Antibody changes at the surface of a NIPSNAP protein

The target is a NIPSNAP domain-containing protein from Microbacteriaceae, or possibly one domain of it: MSDAGETRTIQLRRYELMDGVLDDFLAWFPARIVPAREAHGFRIEFAYADREVNEFVWAVSTAGDADAFAEVERAYLASPERDAAFAGEPQRVAVQHVRLVERIV

The starting binder is an antibody Fv: VH: EVQLVQSGAEVKKPGESLKISCKGSGYDFLIYDIGWVRQMPGKGLEWMGMINFEFNVIYYSEKFKVQVTISADKSISTAYLQWSSLKASDTAMYYCARTDERTSGAIDYWGQGTLVTVSS VL: DIVMTQTPLSLSVTPGQPASISCRSSQSLLRRRGKYRLHWYLQKPGQSPQLLIYEASNRNSGVPDRFSGSGSGTDFTLKISRVEAEDVGVYYCMQNLFFLMTFGQGTKVEIK

Predicted starting complex, target first:
């Protein structure tokens, strides 16, 4: 058992969605995005819809440090799995806010 | 270091096609977007459109929507701006621009520019 | 489209004196959580533009503290507290409230 398995880099993602697309987004995301992320070594830490303000907040993590995360993310963003997840999908995210965060609990 | 390196200056005639390039290096190319900005001689900056890699979408300014094609080759970290038939009014400096859509969406890095001259 | 209007279009300044550039948008540039999608750029002679101020008031890395941005809603201002020779160029405001960006006309700053 390696110490790398306990060290994770976590990325928090907050999306302000376009009007009227939340339900379509919530159908698409678990069906297409979650499997594509998990196939590339990401763990989905949480994913929540905030319907009152039309936002979606979620976090992904990978084993290792920020450099290891960047390598996994680079491979994922260039992958056929990700391209397939977005195939035929319209733009639903108006603004995104993305940053690395630290787990406290 | 982050760099956006554009293809060299072009001298063309009306009716000819053209494809200019913008290669990004020193960063994870696909986590940022690449936009294109026109500057006609002696004039201000005009946003033409952009390719958004995060959501696999290409946006065009309405003015440029039928005038140009924006594309990219992810495998070589390169974005393109293309005309099928140039006009003399396309004579301008063209900049590629990186936007950080994960934060402010401001243009944080610019290419050096590609001068396109279209004359008979 | 959101129209961005800059005033003045040209400004001639004695070195060491302040300068102020106004930018007005045709609609509010406020996003949720109090952020303004308004940015300022400088294009020095013969160079590509460079980012000075993002989100109305935040200086970009390496930008001297003589540059400041302020404003809200539809009215924004870029100030240079003491103009230096290296500040010569054309200043642009730009909005990116949604996917479609728009630049102001530019303000040419010269030293007299």
């Amino acid at each position: 058992m390696s110490d790398a398995g306990e060290t994770r880099t976590i990325q928090l993602r907050r999306y302000e969605l376009m009007d009227g697309v939340l339900d379509d987004f919530l159908a698409w995301f678990p069906a297409r995005i979650v499997p594509a992320r998990e196939a590339h070594g990401f763990r989905i830490e949480f994913a929540y819809a905030d319907r009152e303000v039309n936002e979606f907040v979620w976090a992904v993590s990978t084993a290792g440090d920020a450099d290891a995360f960047a390598e996994v993310e680079r491979a994922y963003l260039a992958s056929p799995e990700r391209d397939a997840a977005f195939a035929g999908e319209p733009q639903r995210v108006a603004v995104q806010h993305v940053r690395l965060v630290e787990r406290i609990v | 270091e982050v760099q956006l390196v554009q293809s060299g200056a072009e001298v063309k005639k009306p009716g000819e096609s053209l494809k200019i390039s913008c290669k990004g290096s020193g960063y994870d190319f696909l986590i940022y977007d690449i936009g294109w900005v026109r500057q006609m001689p002696g004039k201000g900056l005009e946003w033409m459109g952009m390719i958004n890699f995060e959501f696999n979408v290409i946006y065009y300014s309405e003015k440029f929507k039928v005038q140009v094609t924006i594309s990219a080759d992810k495998s070589i970290s390169t974005a393109y701006l293309q005309w099928s038939s140039l006009k003399a009014s396309d004579t301008a400096m063209y900049y590629c621009a990186r936007t950080d859509e994960r934060t402010s969406g401001a243009i944080d890095y610019w290419g050096q520019g590609t001068l396109v001259t279209v004359s008979s | 489209d959101i129209v961005m209007t800059q005033t003045p279009l040209s400004l001639s300044v004695t070195p060491g004196q302040p300068a102020s550039i106004s930018c007005r948008s045709s609609q509010s540039l406020l996003r949720r959580r109090g952020k303004y999608r308004l940015h300022w750029y400088l294009q020095k002679p013969g160079q590509s533009p460079q980012l000075l101020i993002y989100e109305a008031s935040n200086r970009n890395s390496g930008v001297p503290d003589r540059f400041s941005g302020s404003g809200s809603g539809t009215d924004f201002t870029l100030k240079i507290s003491r103009v230096e020779a290296e500040d010569v160029g054309v200043y642009y405001c730009m909005q990116n409230l949604f996917f479609l960006m728009t630049f102001g006309q530019g303000t040419k700053v010269e030293i007299k």

Antibody residues carry H: for the heavy chain or L: for the light chain, and target residues have no prefix. Numbering runs sequentially along each chain, without an antibody scheme.

The site spans helices, strands and loops. The helices present charged E73, R74, R82 and D83 beside nonpolar L77, A78 and F86. The strands contribute R13, Y15 and the stretch from A94 to R99, while loops add M18, Q91 and V93.

All structures and binding effects here are computed, not measured. Each mutant is made from and compared with the reference, the best design so far, which at first is the starting Fv.

1. What does H:D28→F/H:Y59→R/L:R32→Y do? Result: It is predicted to diminish binding sharply. In the reference, H:D28 forms a salt bridge with R74, H:Y59 hydrogen-bonds to Q91, and L:R32 lies against E16 while bonding to the V53 backbone. The mutant cannot be placed reliably on the target, so its contacts are unknown and no single change can be blamed.

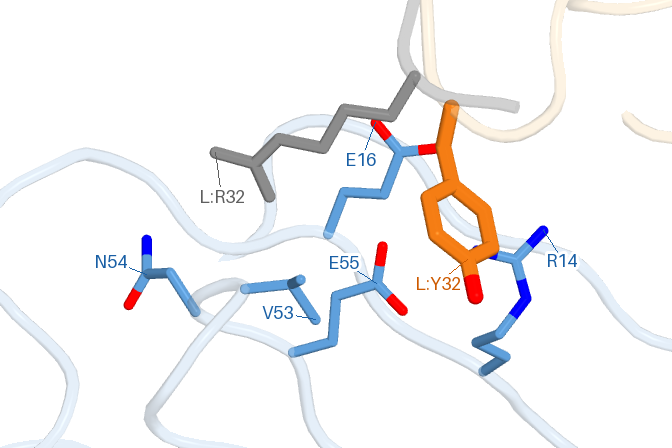
L:R32→Y is shown near R14, E16, V53 and E55, with the old side chain gray, the new one orange and target residues blue. Dashes in these pictures mark polar contacts in a single prediction; the text counts only contacts that most of the models share.

2. How does H:G105→R in CDR-H3 fare? Result: Predicted binding stays about the same. Neither glycine nor arginine makes a lasting contact with the target, so the added charge apparently finds no partner. The change is not kept.

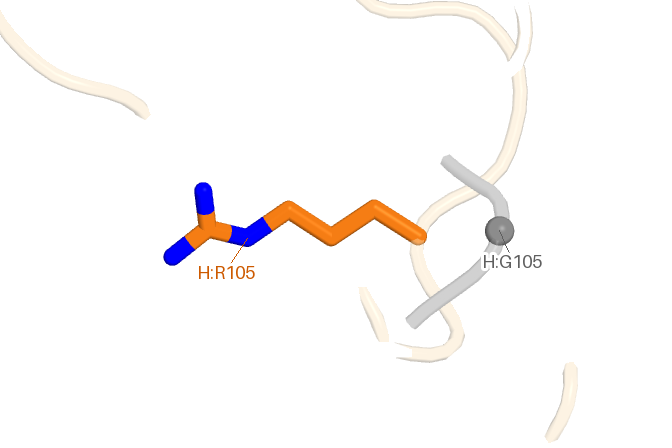
H:G105→R is shown with no target residue close enough to draw.

3. What follows from H:F55→D/H:R102→Q/L:F99→H? Result: Together they are predicted to diminish binding greatly. In the reference, H:F55 nestles among F86, Q91, V93 and Q96, H:R102 pairs with E73, and L:F99 rests on M18 and Q91. Making the phenylalanines polar and removing the charge could undermine all these contacts, but the mutant yields no dependable structure to check.

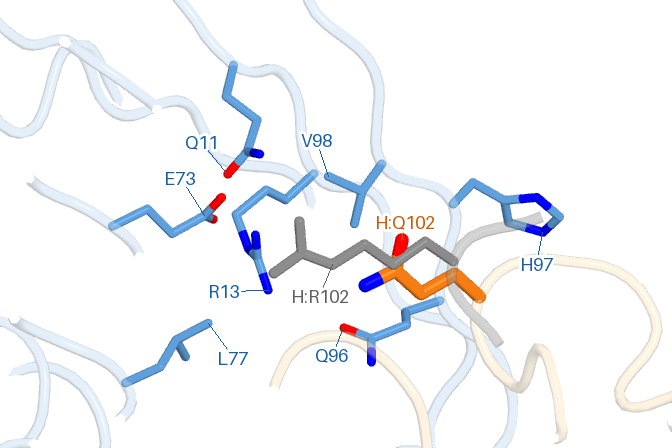
H:R102→Q is shown with surroundings that include R13, E73, Q96, H97 and V98.

4. What happens with H:I31→V in CDR-H1? Result: The change is predicted to diminish binding. Isoleucine sits against E73 on a helix, whereas the shorter valine only grazes E73 and L77. The salt bridge from H:R102 to E73 also disappears, suggesting that packing here supports the neighbouring charge pair.

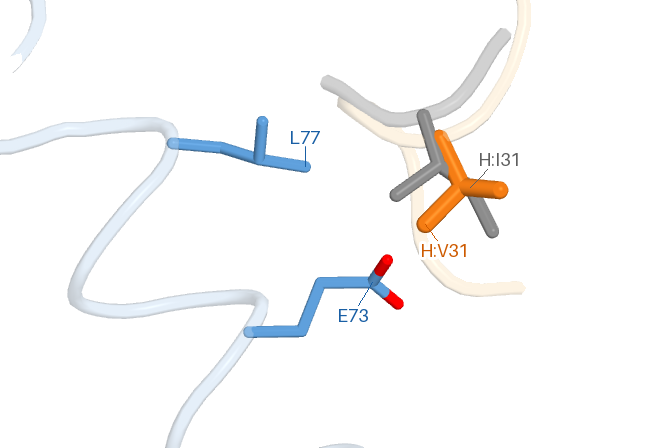
H:I31→V is shown beside E73 and L77.

5. What does the charge reversal H:R102→E do? Result: It is predicted to diminish binding severely. Although close to the positive R13, this CDR-H3 arginine pairs with E73, lies along Q96 and V98, and shares a backbone hydrogen bond with V98. Glutamate might suit R13 but would probably repel E73. That is an inference, since the mutant's placement is uncertain.

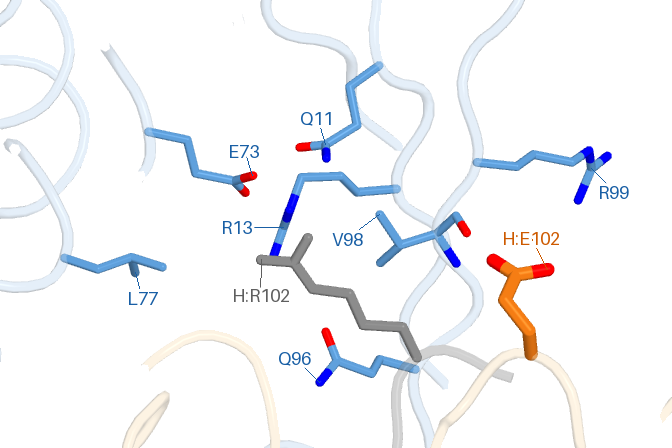
H:R102→E is laid onto the reference pose near R13, E73, Q96 and V98.

6. What is the effect of H:F53→G in CDR-H2? Result: Predicted binding diminishes greatly. The reference has a backbone hydrogen bond between this residue and R82, which does not explain a need for the ring, and the mutant has no trustworthy bound structure. Perhaps phenylalanine braces a loop that glycine leaves too flexible.

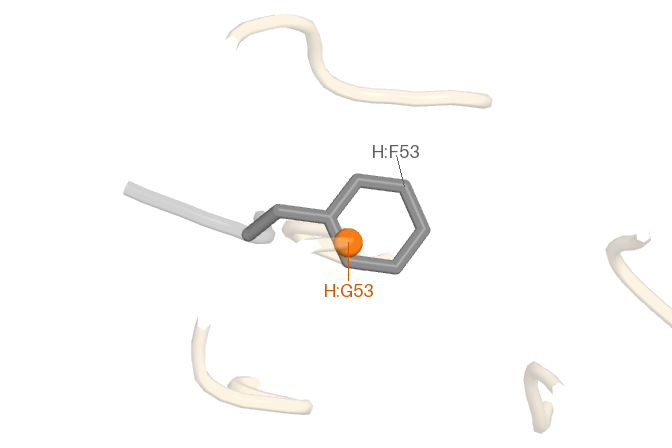
H:F53→G is laid onto the reference pose, with no target residue near enough to draw.

7. How does H:R102→Q fare alone? Result: This single change is predicted to diminish binding sharply. Glutamine is long and polar but cannot form arginine's salt bridge with E73, and no reliable arrangement emerges. With both neutral and negative replacements disfavored, pairing with E73 seems to outweigh any repulsion from R13.

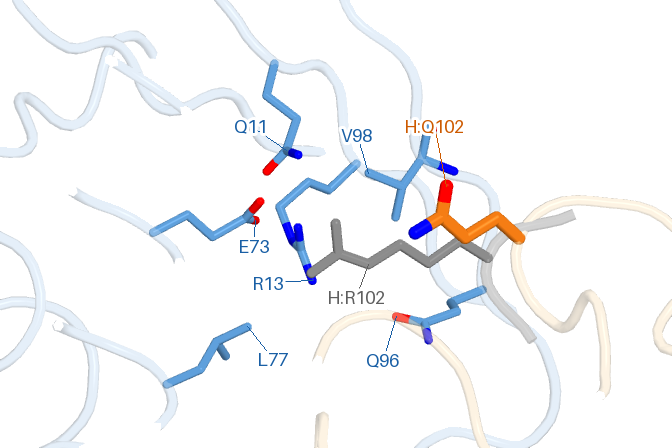
H:R102→Q is shown among Q11, R13, E73, L77, Q96 and V98.

8. What does H:V57→G in CDR-H2 do? Result: It is predicted to boost binding, and the mutant becomes the reference. Valine rests against Q91, which glycine hardly reaches, so the local contact does not explain the gain. Elsewhere H:E54 gains a hydrogen bond to Q96, though it also nears the negative E73, and L:R33 loses a salt bridge with E55. Glycine may let the loop settle more comfortably.

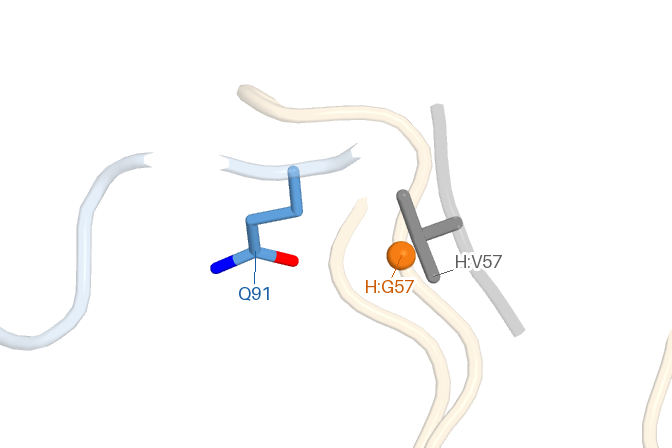
H:V57→G is shown next to Q91.

9. What comes of H:E101→D in CDR-H3? Result: The shorter acid is predicted to boost binding and is carried forward. Glutamate only brushes Q96, while aspartate hydrogen-bonds to it, and L:R33 regains its salt bridge with E55. Since the charge is unchanged, the benefit probably comes from better placement of the carboxylate beside the strand.

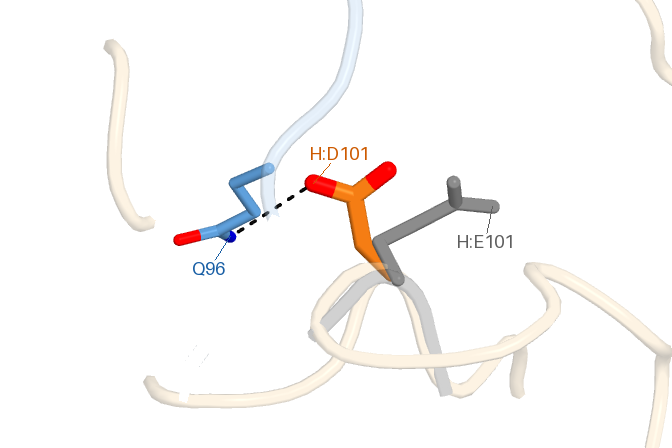
H:E101→D is shown next to Q96.

10. How does H:D101→P/H:R102→Q/L:R32→F compare? Result: The combination is predicted to diminish binding greatly. Proline touches Q96 without aspartate's hydrogen bond. Glutamine still lies along Q96 and V98 but loses the E73 salt bridge and the V98 backbone bond. L:F32 meets R14 and H97, giving up arginine's polar links to V53 and E55. Packing seems a poor substitute for these bonds, though each change's share is unknown.

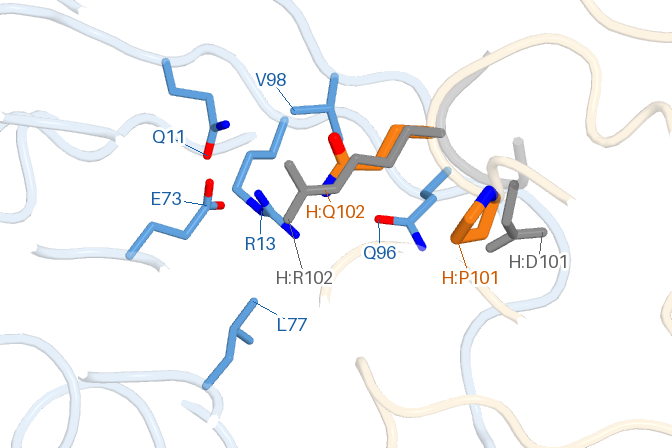
H:D101→P/H:R102→Q is shown near R13, E73, Q96 and V98.

11. What happens with H:E54→D/H:F55→L/H:T103→N? Result: The set is predicted to boost binding, giving a new reference. H:D54 keeps the salt bridge with R13 and the backbone bond with R82 but drops the bond to Q96. H:L55 stays against Y15, V93 and Q96 while leaving F86 and Q91. H:N103 has no stable contact where threonine skimmed Q96. The antibody also shifts, bringing H:D28 against R74 and H:N56 against F86. The gain may reflect this overall fit and cannot be assigned to one change.

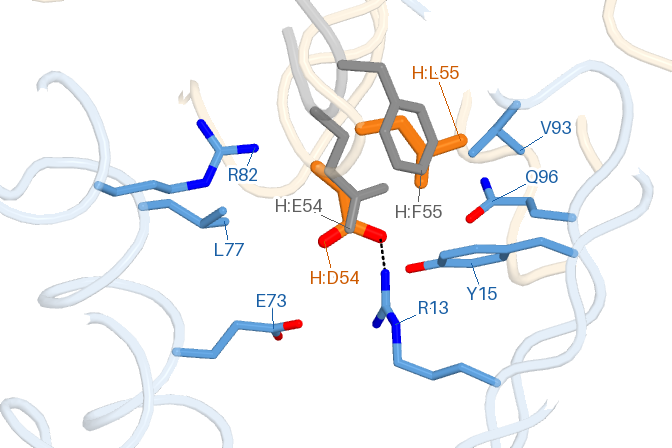
H:E54→D/H:F55→L is shown near R13, Y15, E73, R82, V93 and Q96.

12. What is the effect of H:N56→W in CDR-H2? Result: Tryptophan is predicted to diminish binding. Asparagine fits against F86, but the large ring loses that contact and scarcely meets R82. Hydrogen bonds rearrange nearby, with some gained but those from H:I58 to Q91 and H:Y59 to V93 lost. The position appears to suit a compact side chain.

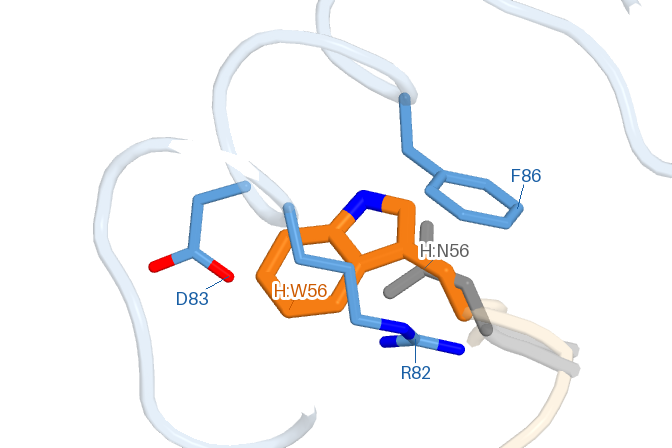
H:N56→W is shown with R82, D83 and F86.

13. What does H:Y59→L in CDR-H2 do? Result: Modelled binding diminishes. Tyrosine hydrogen-bonds to the backbone of V93 in a target loop, whereas leucine, lacking a hydroxyl, simply leans on Q91. The backbone bond between H:I58 and Q91 goes too. Tyrosine's reach and polar tip probably help hold this edge of the interface.

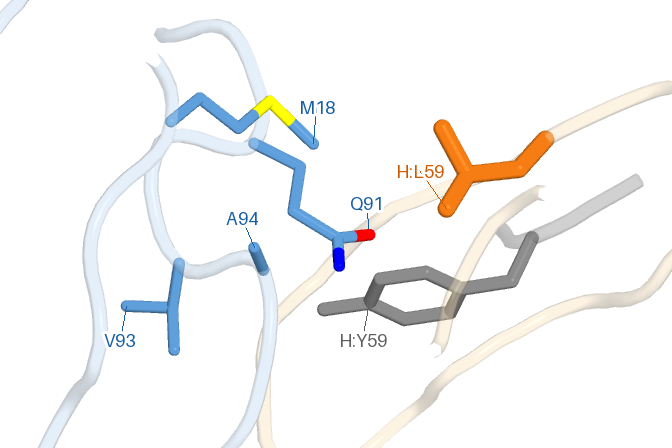
H:Y59→L is shown with M18, Q91, V93 and A94.

14. How does H:D28→P in CDR-H1 fare? Result: It is predicted to leave binding essentially unchanged, and the reference keeps aspartate. Proline gives up the salt bridge with R74 but still sits against that residue. The charge pair seems to add little, perhaps because water competes for it.

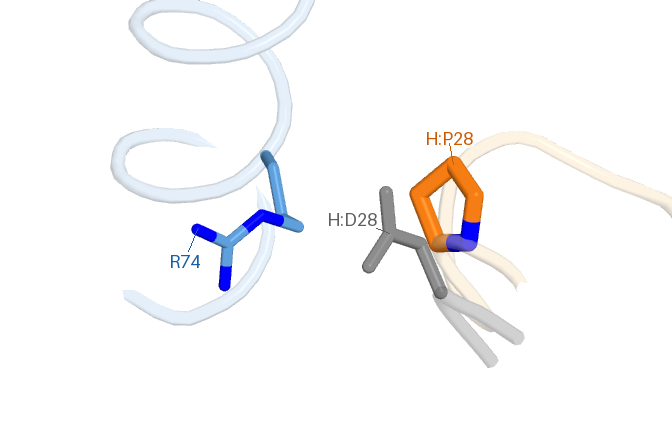
H:D28→P is shown beside R74.

15. What follows from H:D28→Y/H:L30→M/H:N56→R? Result: These changes are predicted to diminish binding steeply. Tyrosine touches R74 without a salt bridge, and methionine keeps L77 but loses A78. Arginine leaves F86 and makes only glancing contact with Q91 and the positive R82. This echoes tryptophan at H:56, although the other changes may contribute.

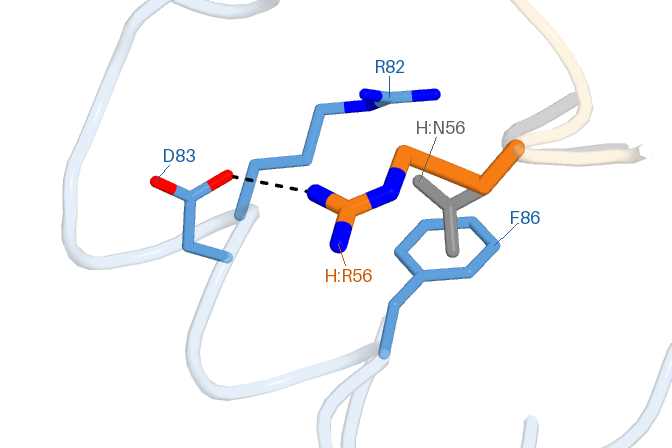
H:N56→R is shown with R82, D83 and F86.

16. What comes of H:D54→W in CDR-H2? Result: It is predicted to diminish binding greatly. Tryptophan loses the salt bridge with R13, yet presses against Q11, R13 and E73, hydrogen-bonds to Q96 and keeps the backbone bond with R82. The added contact probably fails to repay the cost of crowding charged residues with a bulky, mostly nonpolar ring.

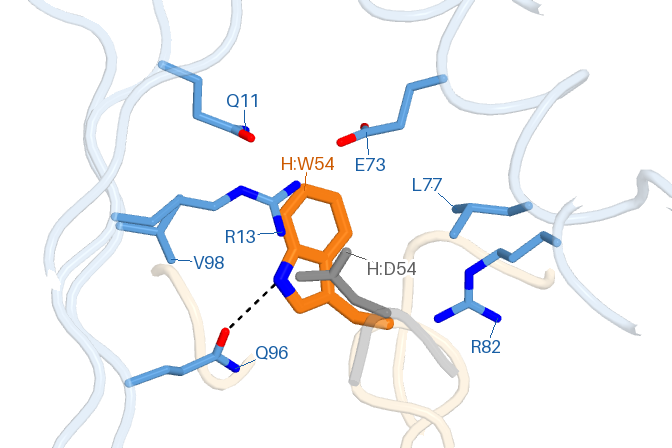
H:D54→W is shown near Q11, R13, E73, R82 and Q96.

17. How does H:F53→W/H:R102→Y/L:R31→G compare? Result: Computed binding diminishes sharply. H:W53 retains the backbone bond with R82. H:Y102 stays on V98 but loses the E73 salt bridge, and L:G31 gives up arginine's contacts with H97 and the Q96 backbone. H:D101 also loses its bond to Q96, while H:D54 gains a salt bridge with R37. The outcome fits a need for H:R102 without isolating it.

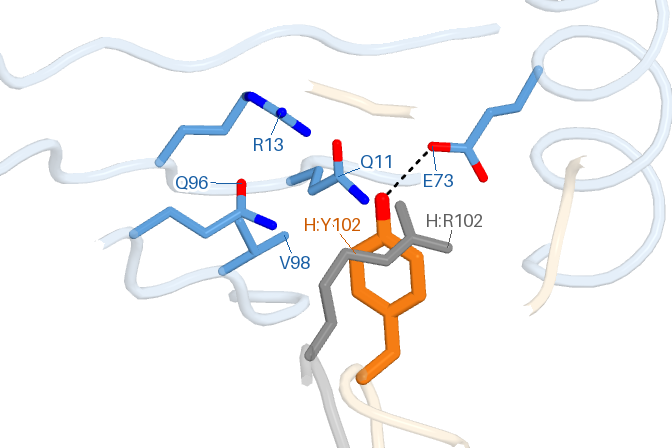
H:R102→Y is shown with Q11, R13, E73, Q96 and V98.

18. What does H:D54→N do? Result: Predicted binding holds about level, so aspartate stays. Asparagine replaces the R13 salt bridge with hydrogen bonds to R13 and Q96, keeps the backbone bond with R82, and removes a negative charge near E73. These effects plausibly balance. Read alongside tryptophan, this suggests that size and polarity matter more here than charge.

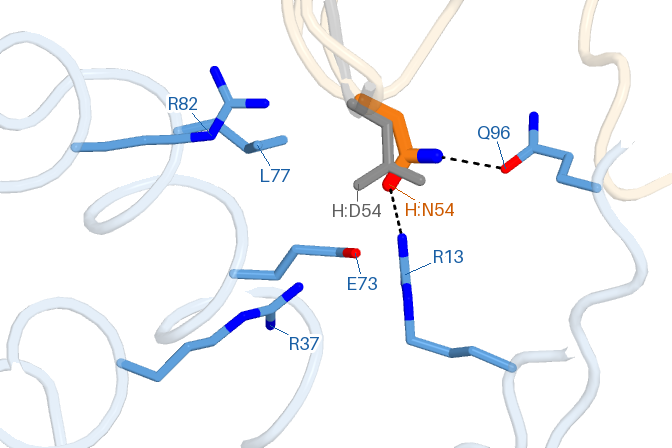
H:D54→N is shown near R13, R37, E73, R82 and Q96.

The best design overall is mutant 11, which carries H:E54→D/H:F55→L/H:V57→G/H:E101→D/H:T103→N. Its interface is modelled with confidence, and it is predicted to bind far better than the starting Fv.

Its sequence is: VH: EVQLVQSGAEVKKPGESLKISCKGSGYDFLIYDIGWVRQMPGKGLEWMGMINFDLNGIYYSEKFKVQVTISADKSISTAYLQWSSLKASDTAMYYCARTDDRNSGAIDYWGQGTLVTVSS VL: DIVMTQTPLSLSVTPGQPASISCRSSQSLLRRRGKYRLHWYLQKPGQSPQLLIYEASNRNSGVPDRFSGSGSGTDFTLKISRVEAEDVGVYYCMQNLFFLMTFGQGTKVEIK

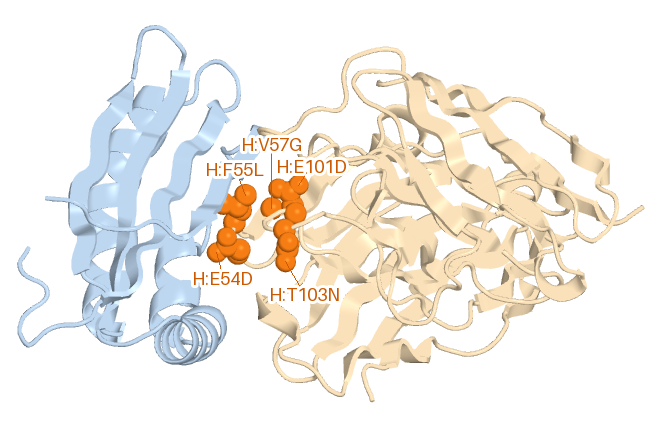
The whole final complex shows the target in pale blue and the binder in pale orange, with side chains that differ from the start as orange spheres.

Against this target, the predictions most clearly favor arginine at H:102, long enough to lie on V98 and charged to pair with E73. Beside it they prefer aspartate at H:101, bonding to Q96, and along the helix they prefer isoleucine to valine at H:31. In CDR-H2 they favor a small polar residue at H:54 facing R13, compact asparagine at H:56 against F86, glycine at H:57, and tyrosine at H:59 reaching the V93 backbone. Nonpolar residues at H:30, H:55 and L:99 and arginines at L:31 and L:32 also line the interface, though none is tested alone.

The predictions argue against replacing H:R102, putting bulky side chains at H:54 or H:56, stripping H:F53 to glycine, or trading H:Y59 for leucine. Charge appears optional at H:28 and H:54, and adding it at H:105 brings no predicted benefit.